Scientist: The binder covers a largely helical face of a WYL domain-containing protein from Paenibacillus, with strands and loops along its edge.

The target is: MEELDARWGNPETGPSVDLLLHAHPRLRVRMEEAFGLDQIETQEDGSLLVRASYPDNHWMYGMILSYGPDVRVLEPSFVADQIKDQAGRIANNY

The starting minibinder is: LRREMRELREIVRRHRGSPYGPMASAQYYKLAAALGVDPEAELNGLVLTPRQALDLFFAFIDDAEPHDPEMARELREALERVRRAH

How do they meet?

Colleague: The structures are computed, so every binding effect here is a prediction, not a measurement. The binder's first helix and following loop lie against target E33, A34 and F35. Its second helix covers target Y54 and M63, and its third meets target W59. Each variant is compared with the parent, the best design so far.

Scientist: Is the binder weaker or stronger with G17→M, A26→W, Y29→H and A59→I?

Colleague: Much weaker, by prediction, with no reliable pose. In the parent, G17 makes a backbone hydrogen bond with target A34, Y29 hydrogen-bonds to target E33, and A26 and A59 touch target M63 and W59. Larger replacements may crowd these spots.

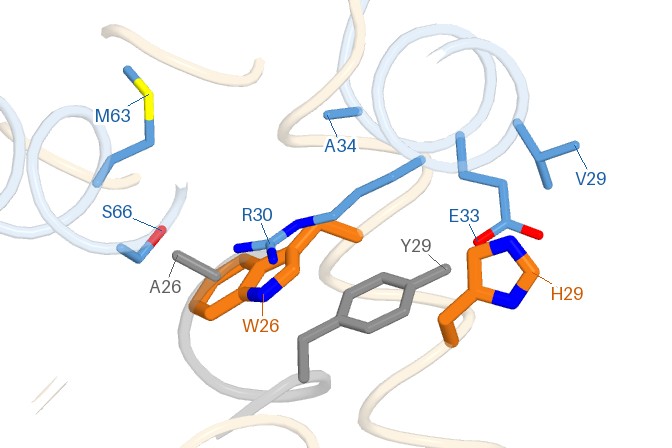
A26→W and Y29→H overlaid on the parent's pose near target E33 and M63, with old side chains gray, new ones orange and target residues blue. The close-ups each come from a single predicted structure, whose polar contacts are dashed; a bond that most other predictions lack is treated as absent in the text.

Scientist: Do P19→A, G21→Y, Y29→N and D63→L weaken binding?

Colleague: Yes, predicted binding falls sharply, and the placement is uncertain. Leucine cannot make D63's hydrogen bond to target W59, and tyrosine may not fit where G21 grazes target A34. No single change can be blamed.

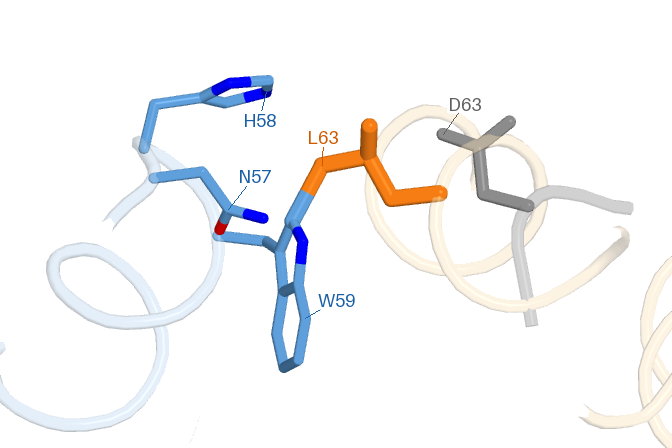
D63→L beside target N57, H58 and W59.

Scientist: Is the interaction likely to be reinforced by R13→A and D63→S?

Colleague: No, it is predicted to be undermined. In the third helix, serine keeps the hydrogen bond and packing with target W59. In the first, alanine gives up R13's salt bridge to target E33, and binder R16 also loses touch with that glutamate. Those losses might contribute, but neither change is isolated.

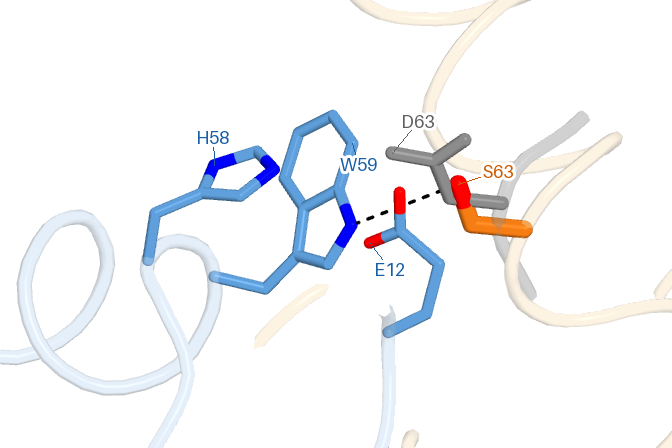
D63→S with target E12, H58 and W59.

Scientist: Weaker or stronger with A59→I and F60→L?

Colleague: Far weaker in the model, which finds no dependable pose. Both third-helix residues originally rest on target W59. Isoleucine branches close to the backbone and leucine lacks a flat ring, so shape may matter even when a patch stays hydrophobic.

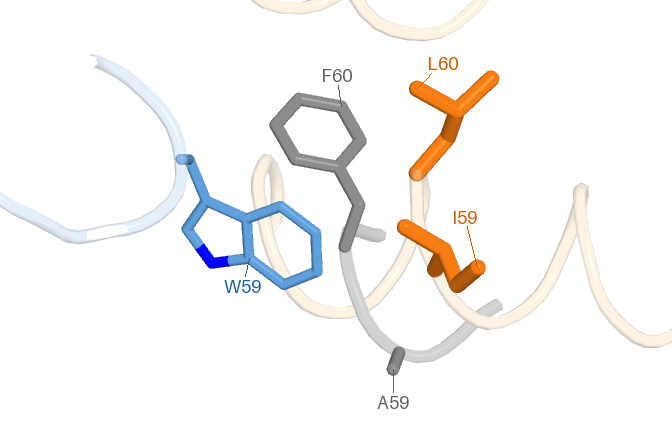
A59→I and F60→L overlaid on the parent's pose at target W59.

Scientist: Do G17→M and P22→L weaken binding?

Colleague: Yes, greatly, according to the prediction, and no convincing complex forms. P22, early in the second helix, nestles among target A34, F35, Y54 and M63. Its compact ring may suit that hollow better than leucine, although the loop change could also be responsible.

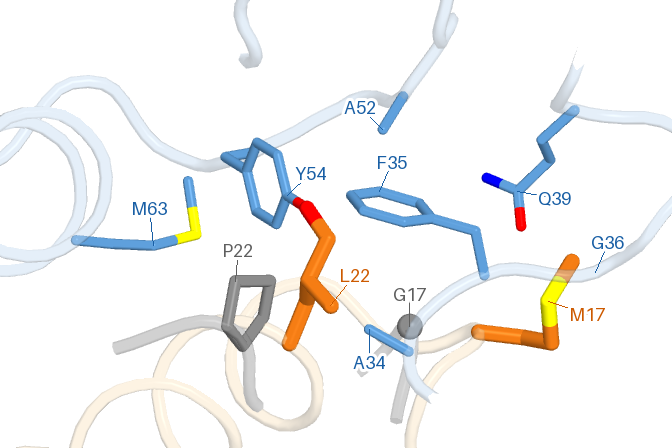
P22→L and G17→M near target A34, F35, Y54 and M63.

Scientist: Are G17→N and N44→S likely to reinforce the interaction?

Colleague: No, it is likely left about as is. Both loop positions give up hydrogen bonds, G17 to target A34 and N44 to the backbone of target S66. Binder R16 gains contact with target G36, while R13's salt bridge disappears. The contacts don't explain why the losses cost so little.

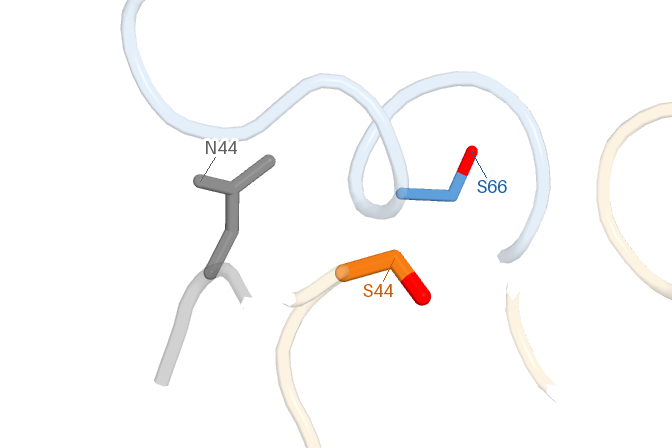
N44→S at target S66, with the parent overlaid on the variant's pose.

Scientist: Weaker or stronger with G21→L and M23→Y?

Colleague: Predicted to be much weaker. Leucine packs against target A34, and tyrosine adds target W8 and M63 to methionine's partners. But the binder shifts, pulling its R16 off target A34 and F35 and breaking G17's backbone bond. Extra bulk in the second helix seems to displace the loop.

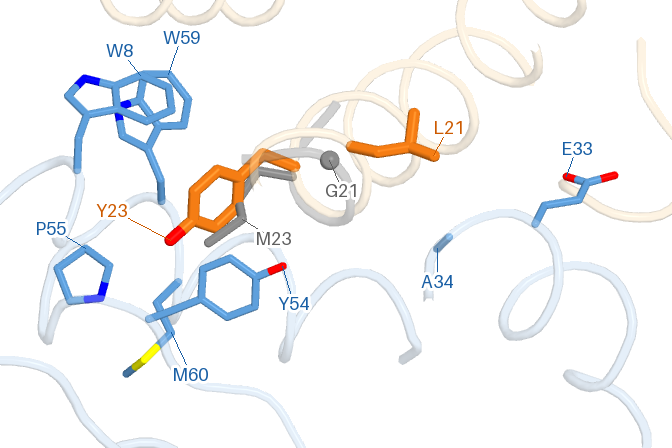
M23→Y and G21→L among target W8, A34, Y54, W59 and M60.

Scientist: Do G17→F and Q27→N weaken binding?

Colleague: Yes, the expected loss is large, with no trustworthy pose. Q27, in the second helix, only brushes target W59. Glycine allows backbone turns that phenylalanine resists, so strain in the loop beside target A34 is one possibility.

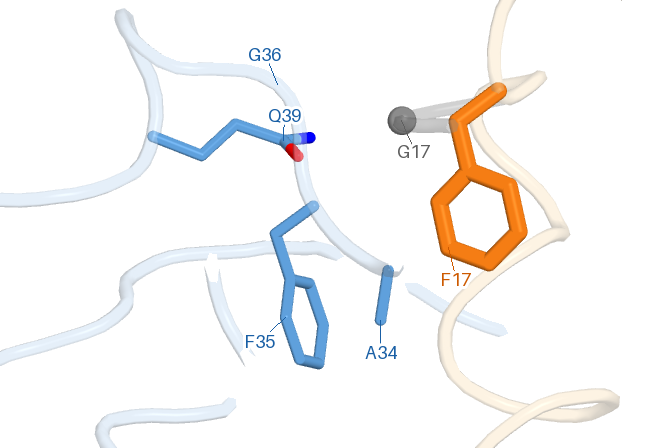
G17→F overlaid on the parent's pose near target A34, F35, G36 and Q39.

Scientist: Are G17→S, Y20→T, P22→W and Q27→I likely to reinforce the interaction?

Colleague: No, likely undermined severely, and the model cannot settle on a placement. Threonine removes the ring that Y20 lays on target P55, and tryptophan may overfill P22's hollow beside target F35 and Y54.

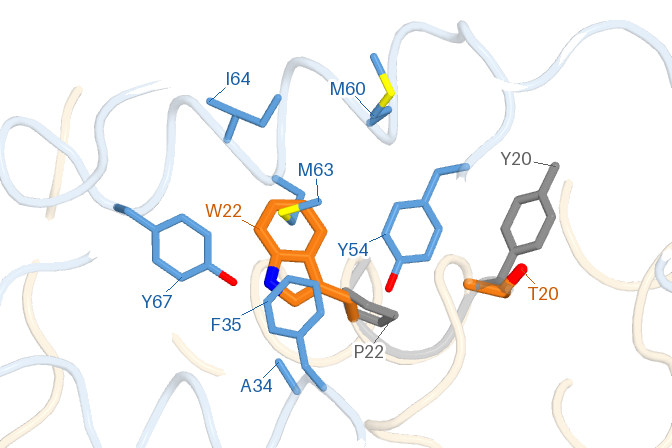
P22→W and Y20→T overlaid on the parent's pose near target F35, Y54 and M63.

Scientist: Weaker or stronger with G17→Y, Q27→M, Y29→T and D63→G?

Colleague: Far weaker, as modelled. Y17 reaches target G36, D38 and Q39, hydrogen-bonding to D38, and M27 packs on target W59. However, the binder loses hydrogen bonds to target A34, E33 and W59, along with R13's salt bridge. The new contacts apparently cannot compensate.

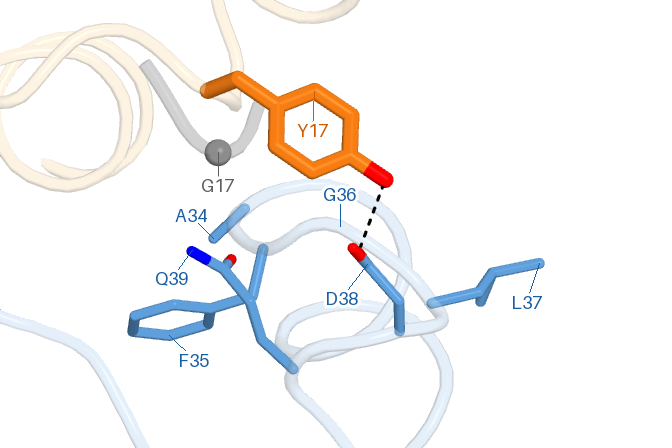
G17→Y beside target G36, D38 and Q39.

Scientist: Do G21→P, S25→G, K30→L and L56→F weaken binding?

Colleague: Yes, predicted binding drops steeply. F56 still rests on target W59, but position 25 no longer touches target A34, position 30 loses its faint contacts, and G17's backbone bond goes. Proline and glycine may unsettle the second helix.

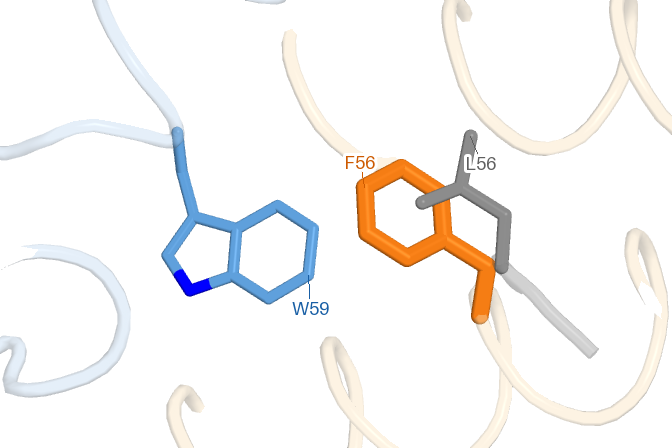
L56→F against target W59.

Scientist: Are S25→Y and Y29→S likely to reinforce the interaction?

Colleague: No, likely left much the same. Serine abandons target R30 and E33, while the new tyrosine, one helical turn away, covers target E33 and A34. The binder's loop trades its bond to target A34 for bonds to target E32, G36 and Q39. These exchanges may roughly balance.

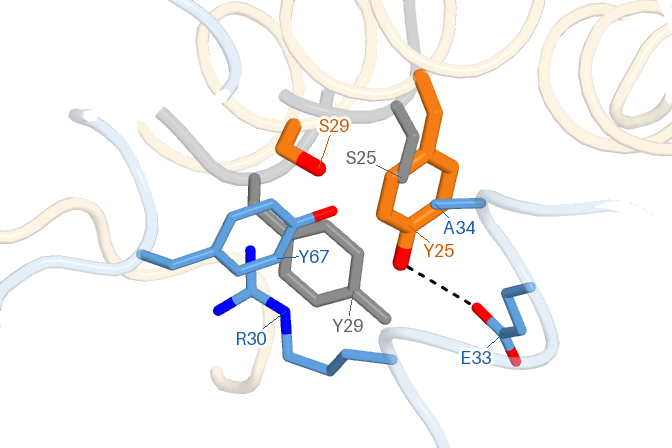
S25→Y and Y29→S near target R30, E33 and A34.

Scientist: Weaker or stronger with Y28→F and A59→E?

Colleague: Stronger, by prediction, and this becomes the parent. Position 28 makes no lasting target contact before or after. Glutamate still packs on target W59, perhaps through its unbranched stem. Elsewhere, binder M23 reaches target M63, binder A41 and N44 gain hydrogen bonds to target R30 and L65, and binder E42 no longer sits near the like-charged target D70. The benefit may be indirect, and neither change can take sole credit.

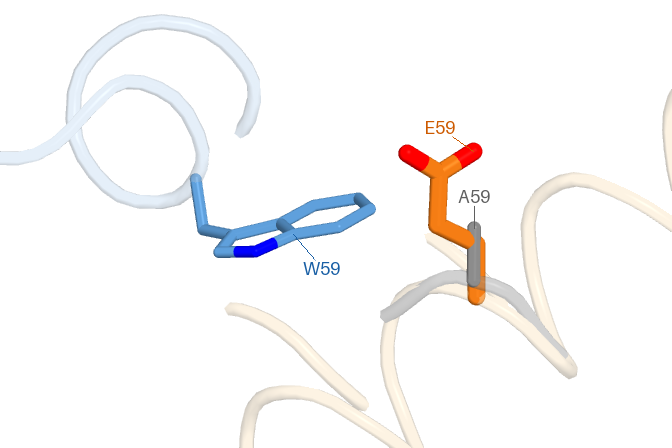
A59→E beside target W59.

Scientist: Do A26→G, F60→N, H67→L and D68→E weaken binding?

Colleague: Yes, heavily in the prediction, leaving no credible pose. H67 and D68 have no persistent target contacts in the parent. The likelier cost is removing A26's methyl group from target M63 and F60's ring from target W59.

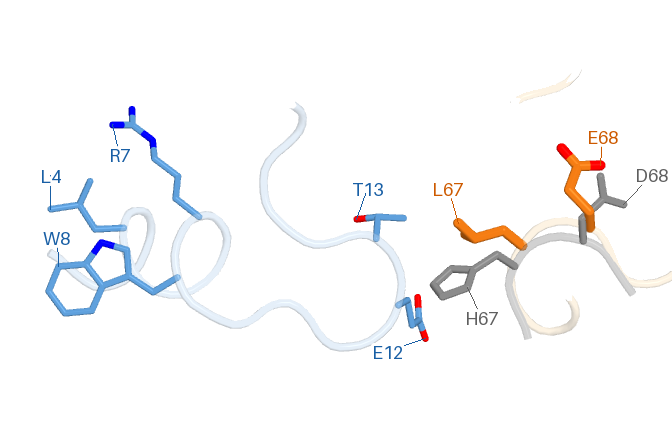
H67→L and D68→E near target R7, W8, E12 and T13.

Scientist: Are Y20→M, G21→S, A26→N and L43→E likely to reinforce the interaction?

Colleague: No, likely undermined. S21 and N26 gain hydrogen bonds to target A34 and S66. But position 20 swaps target P55 for W8, and glutamate in the loop at 43 loses leucine's packing on target R30 and Y67. The added polar contacts seem not to repay the lost packing.

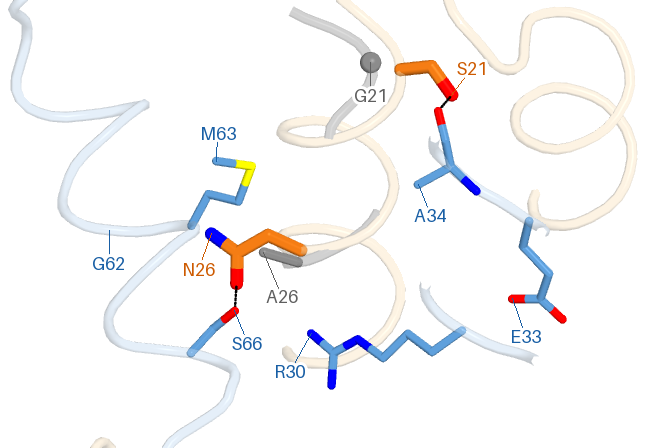
A26→N and G21→S near target A34, M63 and S66.

Scientist: Weaker or stronger with R13→A, P19→F, S25→T and E59→M?

Colleague: Predicted to be stronger, so these changes are carried forward. Where the loop's proline only grazed target Y54 and P55, phenylalanine packs against both, plus target S16 and S53. T25 and M59 keep contact with target A34 and W59. Covering the target's strands plausibly helps, though that change is never tried alone. R13's salt bridge is gone, so it appears dispensable here.

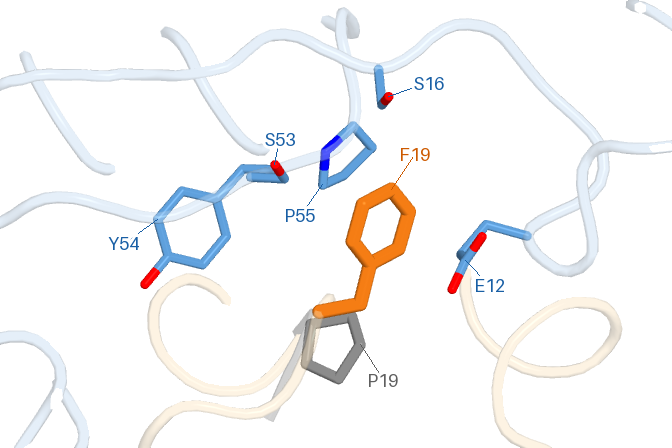
P19→F against target S16, S53, Y54 and P55.

Scientist: Which design comes out best?

Colleague: That one. It carries R13→A, P19→F, S25→T, Y28→F and A59→M relative to the start, and is predicted to bind better, with a confidently modelled interface.

Its sequence is: LRREMRELREIVARHRGSFYGPMATAQFYKLAAALGVDPEAELNGLVLTPRQALDLFFMFIDDAEPHDPEMARELREALERVRRAH

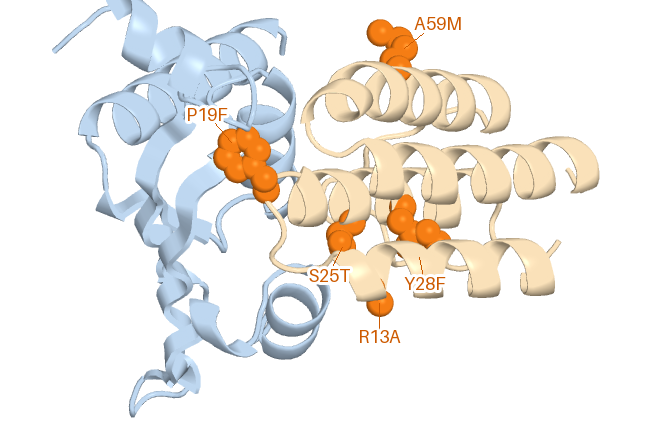
The final complex, with the target pale blue, the binder pale orange and side chains that differ from the start as orange spheres.

Scientist: What does this target want from a binder?

Colleague: The predictions favor close hydrophobic packing, though grouped changes leave individual roles uncertain. On the binder, that means compact P22 and A26 and flexible M23 over the target's F35, Y54 and M63 patch, aromatic rings at 19 and 20 by target P55, and L43 on target R30 and Y67. Around target W59, they favor L56, F60, an unbranched side chain at 59 and a hydrogen-bonding one at 63.

At the polar rim, the best design keeps binder R9 and Y29 on target E33, R16 and G17 along target A34, and N44 against the target's backbone, though changes at 17, 29 and 44 are sometimes tolerated. The predictions argue against combinations that put bulk at binder positions 17, 21 or 22, isoleucine at 59, or glycine in place of a packing residue, and against new contacts that push the binder off its existing ones.